An antibody Fv against the archaeal sulfurtransferase subunit TusB

A glutamate in a loop of four consecutive charged residues marked one edge of the site on TusB, beside a helix and strands bearing hydrophobic side chains. Every structure and binding effect described here was a computational prediction, with nothing measured.

The target sequence was MKTILFLNKLDPQAISLAEALREKGEEVDAVLIQDAVYLALRGGRYSADVERAVENGVRFYLLENDVEKRGIRHKLTADPELVDYDALVELLLREDRRVLNL

The starting Fv was VH: QVQLVQSGGEVKKPGASVKVSCKASGYTGDVQIFSWVRQAPGQGLEWMGWIFPIAGTTKYAQKVQGRVSMTIDTHTSTANMELRSLRSDDTAVYYCAKHDLNGNPDGPAHPMGVWGQGTTVTVSS VL: DVVMTQSPLSLPVTLGQPASISCRSSQSDLDDDDDDNLSWFQQRPGQSPRRLIYKVSNRASGVPDRFSGSGSGTDFTLKISRVEAEDVGVYYCMQRIDTESTFGGGTKVEIK

Computed backbone of the complex, before any changes:
């Protein structure tokens, strides 16, 4: 099963859910917009959790506009993929996966 | 179950504007993508664009670019499409459609999985 | 610009017989999952469109198994194994590329 975890709030419990879904054998994409992009801030409170989730196979996608607005483009841990608005919508419209909004 | 209920039909003169509303009822979640599709009399379906409210972004088909605005009132779960500078060839049934982003394993995200009943817009002198 | 060409434009069929509808795209769109973003919709007389098939060959929930989709690249087919009276209507293919949707011109299925 393929699951997108869509986050628009700084909610670290989403990382625990992503890892639990990985343990069940799901493919997991974590899509972060707005303040959720701060989860991936290098040296931040949750950076170790994001790094562990990536090691466990979670893929992180951050909306480029929100990263740029916050001035953190060069301060992200775990080398997440940055997406523009079109790529973001394309991810959500893929027809082989579910979307969970946290 | 999500249902989309659209506003009533309208008759307009060339050069006017029309606003078609589409109210979502039932469980909709916070992540919503709405598309608008129109159908001229006796013709096929024509996609007009989508709105993704949570990211505050839209995309419009080139044919209507510059004349259309798509918005949503998240308090009332109502999508709106405004078409300005109407011409006779804008006479059509206008449909709203919503993506099914509900996390159901048997129903993954499908473009235009839920459709409104349609709104007839007639543009005549 | 993507152009979707359907054939035939009109398809009279006898009840209980098969029907086949073709859709050709001017542009291919393969994603990371190796499948095309090609859907089929049914519009019964006087009704809104209804999703039948997504991602070429997957039936939407509640769609009878007499409907099947196939194809790849630029050539796609919708088949109805045994046409029933309720299958009268217009069928549209739709391809999504770069978030933009393009519909085919439609195929009208009617009982002769």
């Amino acid at each position: 099963m393929k699951t997108i975890l869509f986050l628009n709030k700084l909610d670290p419990q989403a990382i625990s859910l992503a890892e639990a879904l990985r343990e069940k054998g799901e493919e997991v994409d974590a899509v972060l917009i707005q303040d959720a992009v701060y989860l991936a801030l290098r040296g931040g409170r949750y950076s170790a959790d994001v790094e562990r989730a990536v090691e466990n196979g979670v893929r992180f996608y951050l909306l480029e506009n929100d990263v740029e607005k916050r001035g953190i483009r060069h301060k992200l841990t775990a080398d997440p993929e940055l997406v523009d608005y079109d790529a973001l919508v394309e991810l959500l419209l893929r027809e082989d996966r579910r979307v969970l909004n946290l | 179950q999500v249902q989309l209920v659209q506003s009533g039909g309208e008759v307009k003169k060339p050069g006017a504007s029309v606003k078609v509303s589409c109210k979502a009822s039932g469980y909709t979640g916070d992540v919503q993508i709405f598309s608008w599709v129109r159908q001229a009399p006796g013709q096929g379906l024509e996609w007009m664009g989508w709105i993704f409210p949570i990211a505050g972004t839209t995309k419009y088909a080139q044919k209507v670019q510059g004349r259309v605005s798509m918005t949503i009132d998240t308090h009332t779960s109502t999508a709106n499409m405004e078409l300005r500078s109407l011409r006779s060839d804008d006479t059509a049934v206008y449909y709203c459609a919503k993506h099914d982003l509900n996390g159901n394993p048997d129903g993954p995200a499908h473009p235009m999985g839920v459709w409104g009943q349609g709104t007839t817009v007639t543009v005549s002198s | 610009d993507v152009v979707m060409t359907q054939s035939p434009l009109s398809l009279p069929v006898t009840l209980g017989q098969p029907a086949s509808i073709s859709c050709r795209s001017s542009q291919s769109d393969l994603d990371d999952d190796d499948d095309d973003n090609l859907s089929w919709f049914q519009q019964r007389p006087g009704q809104s469109p209804r999703r039948l098939i997504y991602k070429v060959s997957n039936r939407a929930s509640g769609v009878p198994d007499r409907f099947s989709g196939s194809g790849s690249g630029t050539d796609f087919t919708l088949k109805i194994s045994r046409v029933e009276a309720e299958d009268v209507g217009v069928y549209y293919c739709m391809q999504r590329i770069d978030t933009e949707s393009t519909f085919g011109g439609g195929t009208k299925v009617e009982i002769k």

Numbering ran sequentially along each chain. Each variant was built on and compared with the template, the best design up to that point.

Modeling suggested that heavy-chain I33W + L101I greatly loosened binding. Ile33 in CDR-H1 had packed against target Leu93, and Leu101 in CDR-H3 against target Val99. The variant had no reliable pose, so crowding by the indole or by the shifted branch point was only a guess.

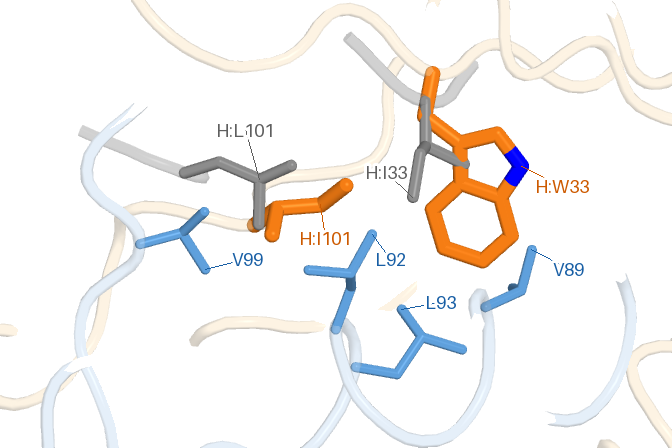
Heavy-chain I33W + L101I near target Leu93 and Val99, with old side chains gray, new ones orange and target residues blue. The close-ups each come from a single predicted structure, whose polar contacts are dashed; the description keeps to bonds found in a majority of the models.

Heavy-chain A55T + light-chain N37Y was computed to favor binding. In CDR-H2, threonine kept alanine's contact with target Tyr85. In CDR-L1, the asparagine had only grazed target Glu90, whereas tyrosine lay against target Arg94 and Glu95. An aromatic ring suits the aliphatic stems of such residues and may have supplied the gain, though it was not tested alone. This became the template.

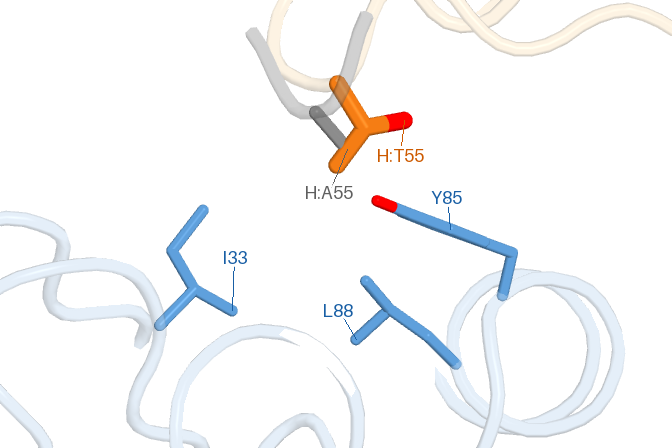
Heavy-chain A55T with target Ile33, Tyr85 and Leu88.

The variant containing heavy-chain T55S + light-chain R96K was predicted to bind more loosely. Serine still touched target Tyr85. Lysine in CDR-L3 kept the packing and backbone hydrogen bond to target Leu93 but lost arginine's salt bridge to target Glu95, perhaps for lack of reach. Heavy-chain Lys59 also lost its bridge to target Asp86.

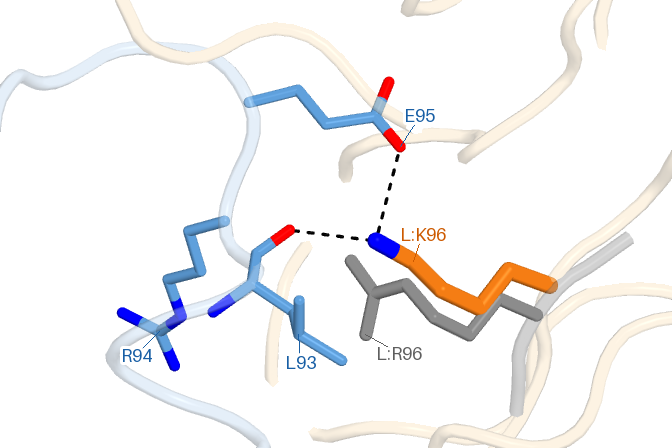
Light-chain R96K with target Leu93, Arg94 and Glu95.

Heavy-chain I54G with light-chain Y37L + K55D severely hindered modeled binding. Ile54 in CDR-H2 had covered target Phe6, and Tyr37 target Arg94 and Glu95. Lys55 in CDR-L2 had hydrogen-bonded to Glu95 and paired with target Asp96. No dependable pose emerged, but stripping packing surface while pointing a carboxylate at an acidic loop was a plausible cause.

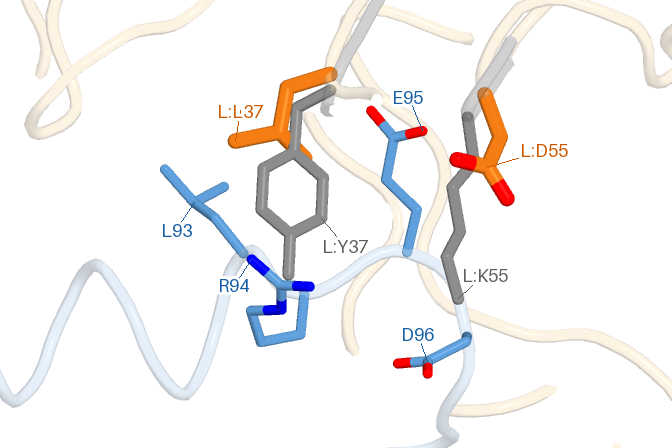
Light-chain K55D + Y37L near target Arg94, Glu95 and Asp96.

Heavy-chain V31L + P108E made the Fv a worse binder in the prediction. Leucine in CDR-H1 met the same target residues as valine: Phe6, Val99 and Asn101. Glutamate in CDR-H3 gave up proline's packing on target Asp96 and Arg97. Nearby, heavy-chain Phe52 left Phe6, and a backbone hydrogen bond to Val99 passed from heavy-chain Leu101 to Gly103, suggesting that the loops had resettled.

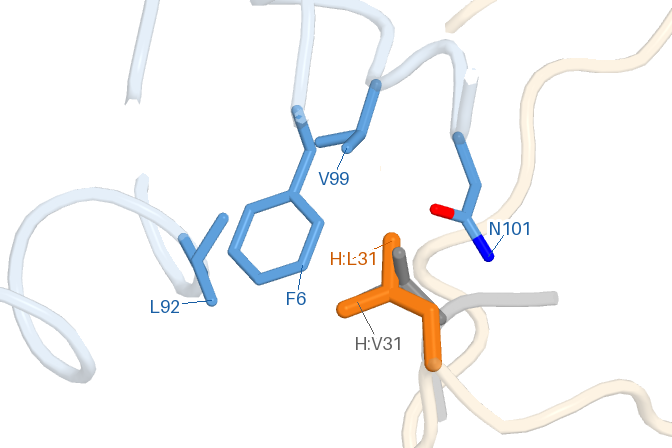
Heavy-chain V31L with target Phe6, Val99 and Asn101.

With heavy-chain H99I + P111K in place, predicted binding weakened. These CDR-H3 positions still packed on target Leu93 and Glu95, respectively, but heavy-chain Pro108 left target Asp96 and Arg97, and heavy-chain Ala109 lost its backbone hydrogen bond to Arg97. Heavy-chain Pro105 now reached target Met1, and light-chain Asp33 came unfavorably close to Asp96. I inferred that the loop had shifted.

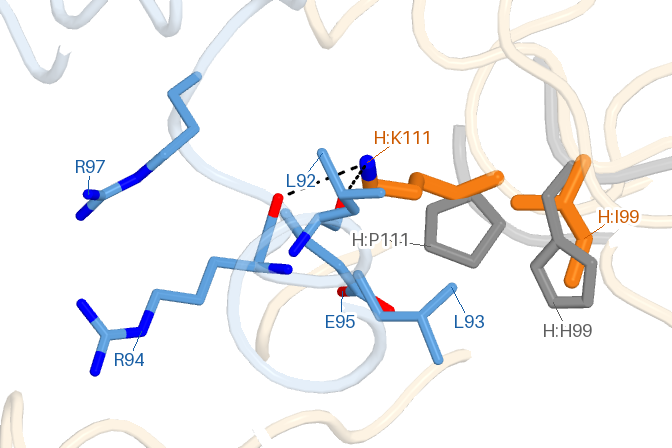
Heavy-chain P111K + H99I with target Leu93, Glu95 and Arg97.

The model indicated that heavy-chain I33L with light-chain D98Y + T99M loosened binding drastically. Leucine still met target Leu93, and methionine in CDR-L3 kept threonine's contacts with target Val89, Glu90 and Leu93. Tyrosine removed an acid from beside Glu90 and made no lasting contact. These contacts did not explain so large a loss.

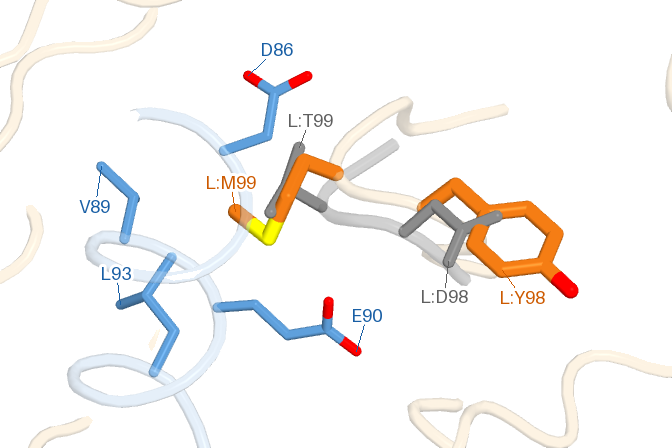
Light-chain T99M + D98Y with target Val89, Glu90 and Leu93.

For heavy-chain G103Y + light-chain D98G, the computed effect on binding was positive. Glycine merely brushed target Glu90, probably relieving the aspartate's repulsion, although the preceding variant showed that removing this charge did not guarantee a gain. Tyr103 in CDR-H3, like the glycine it replaced, had no steady partner. Heavy-chain Asp106 gained a salt bridge to target Arg98, while light-chain Arg96 lost its bridge to target Glu95. Both mutations entered the template.

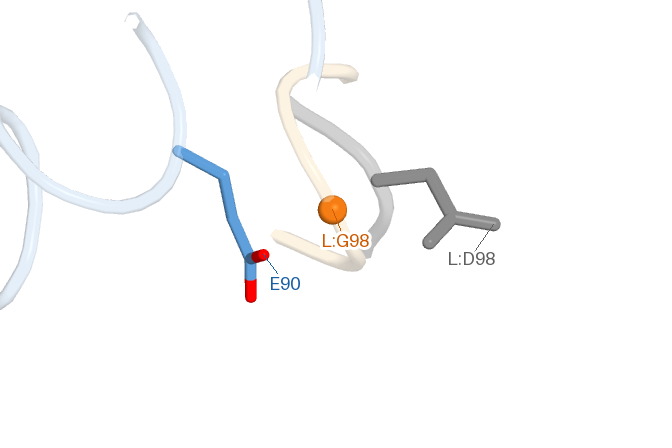
Light-chain D98G beside target Glu90.

The sequence with heavy-chain V31L + N104G + A109Y was expected to bind less tightly. Leu31 added target Val99 to its Phe6 and Asn101 contacts, and Gly104 in CDR-H3 gave up a faint touch on target Arg98. Tyr109 traded alanine's backbone hydrogen bond to target Arg97 for packing on target Leu93 and Glu95. Heavy-chain Pro105 and Asp106 lost their polar links to Arg98, so the added packing may not have repaid the lost bonds.

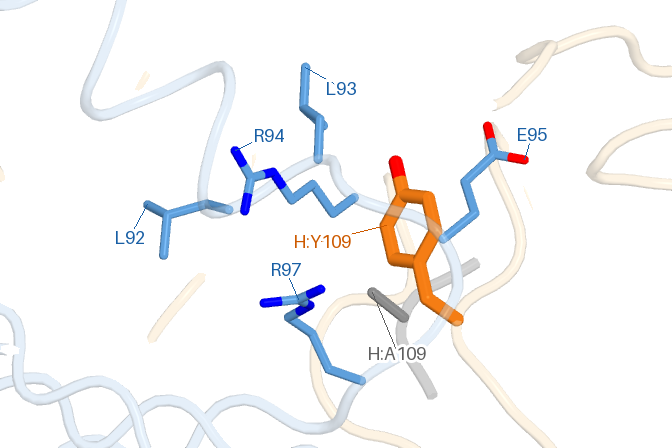
Heavy-chain A109Y with target Leu93, Glu95 and Arg97.

Heavy-chain H99T + P108E hindered binding in the model. The smaller threonine scarcely reached target Leu93, and glutamate again left target Asp96 and Arg97. Heavy-chain Ile33 and Phe52 lost target Leu93 and Leu88, respectively, suggesting looser packing along the helix. The Asp106 bridge also broke, though heavy-chain Tyr103 reached target Arg98 and light-chain Arg96 regained target Glu95.

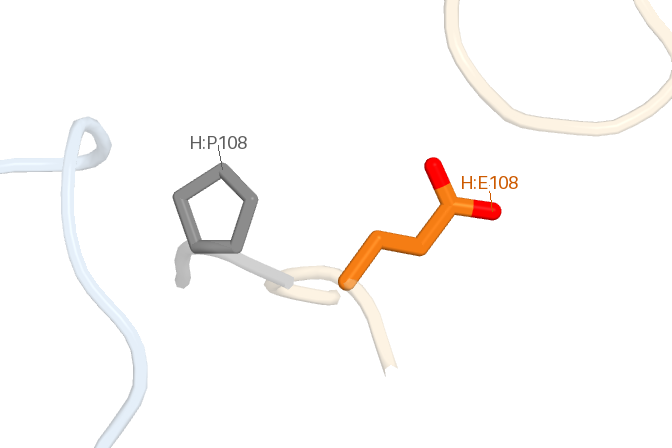
Heavy-chain P108E, with the old binder laid onto the new pose and no target residue close enough to draw.

Heavy-chain P108E + light-chain Y37S left predicted binding about the same. Glu108 once more had no steady contact, and heavy-chain Asp106 and Ala109 lost their bonds to target Arg98 and Arg97. Ser37 exchanged tyrosine's packing for a hydrogen bond to target Glu95, which light-chain Arg96 also bridged. These gains may have offset the losses; in this pairing, neither proline nor tyrosine appeared essential. The template stayed.

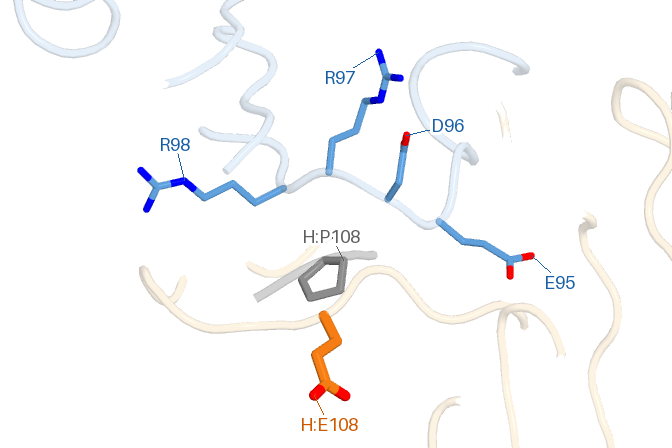
Heavy-chain P108E near target Asp96, Arg97 and Arg98.

With heavy-chain D30N + T57S + N104G, the Fv was predicted to bind better. Asn30 in CDR-H1 touched target Asn101 more lightly than aspartate had, Ser57 in CDR-H2 stayed on target Tyr85, and Gly104 lost its slight contact with target Arg98, as the Asp106 bridge also broke. The contacts did not account for the improvement. All three mutations were carried forward.

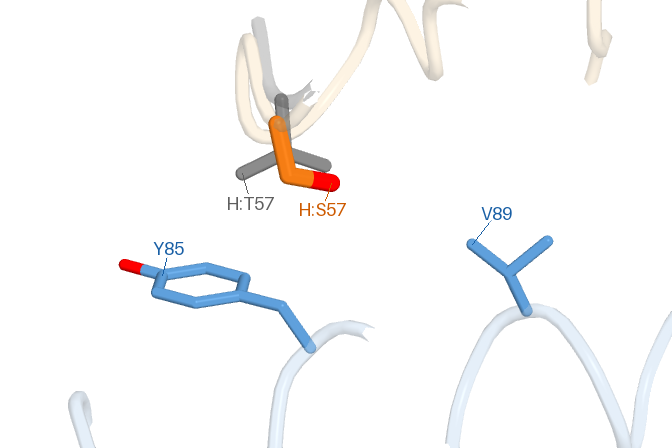
Heavy-chain T57S with target Tyr85 and Val89.

The modeled complex suggested that heavy-chain S57T with light-chain Y54P + K55A greatly loosened binding. The restored threonine still met target Tyr85. Framework Tyr54 and neighboring Lys55 had both packed on target Glu95, the lysine adding a hydrogen bond, but proline and alanine hardly reached it. Uncovering this glutamate seemed the likeliest cause, and proline may also have distorted the backbone.

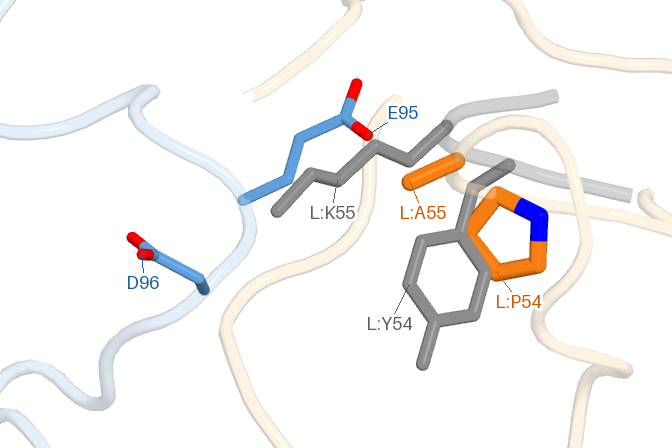
Light-chain K55A + Y54P with target Glu95 and Asp96.

Heavy-chain N102D + A109Y was computed to be roughly neutral for binding. Asp102 in CDR-H3 skimmed target Arg98, Val99 and Leu100, where asparagine had skimmed only Val99. Tyr109 again swapped the bond to target Arg97 for packing on target Leu93 and Glu95. Target Asp96 lost heavy-chain Pro108 but paired with light-chain Lys55, apparently an even exchange. Neither mutation was kept.

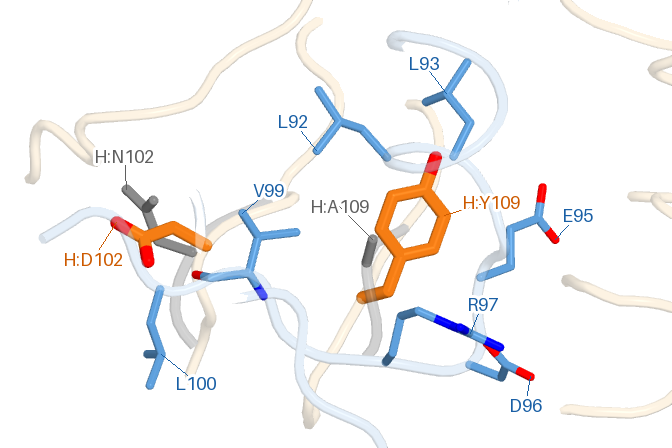
Heavy-chain A109Y + N102D with target Leu93, Glu95, Arg97 and Val99.

The variant carrying heavy-chain N102D + light-chain L30V bound with essentially unchanged predicted tightness. Position 102 only grazed target Val99 either way, and neither side chain at position 30 in CDR-L1 engaged the target. Both seemed peripheral, and the template stood.

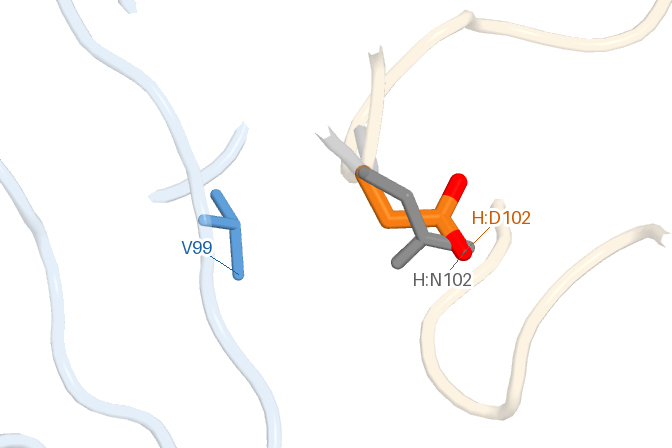
Heavy-chain N102D beside target Val99.

The best design carried heavy-chain D30N + A55T + T57S + G103Y + N104G and light-chain N37Y + D98G. It was predicted to bind far better than the start, with a confidently modeled interface in which heavy-chain Tyr103 packed on target Arg98.

Its sequence was VH: QVQLVQSGGEVKKPGASVKVSCKASGYTGNVQIFSWVRQAPGQGLEWMGWIFPITGSTKYAQKVQGRVSMTIDTHTSTANMELRSLRSDDTAVYYCAKHDLNYGPDGPAHPMGVWGQGTTVTVSS VL: DVVMTQSPLSLPVTLGQPASISCRSSQSDLDDDDDDYLSWFQQRPGQSPRRLIYKVSNRASGVPDRFSGSGSGTDFTLKISRVEAEDVGVYYCMQRIGTESTFGGGTKVEIK

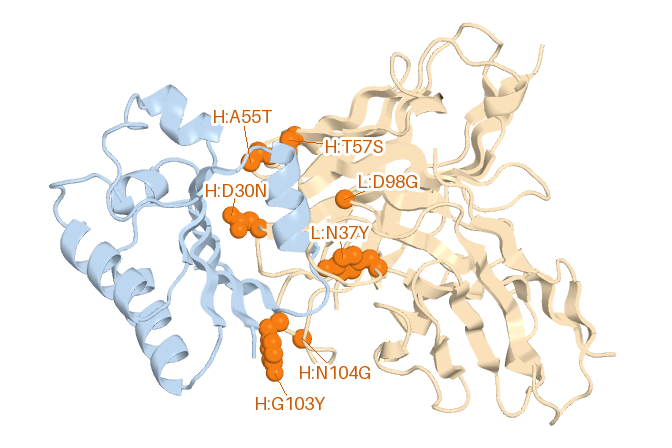
The final complex, with the target pale blue, the binder pale orange and side chains differing from the start as orange spheres.

Although no mutation was tested alone, the predictions favored close hydrophobic cover for target Phe6, Leu88, Val89, Leu92, Leu93 and Val99. The heavy chain supplied it through aliphatic Val31, Ile33, Ile54 and Leu101 and aromatic Trp50, Phe52 and His99, with small hydroxyl residues at 55 and 57 against target Tyr85. The acidic part of the target suited bases and hydrogen-bonding partners: heavy-chain Lys59 at Asp86, and light-chain Lys55 and Arg96 at Glu95, flanked by light-chain Tyr54 and Tyr37. Glycine at light-chain 98 was favored beside target Glu90. The changes to avoid, judging by the combinations that fared poorly, were acids facing the target's carboxylates, loss of side-chain bulk at light-chain 54 and 55, and replacement of heavy-chain Val31, Ile33 or His99.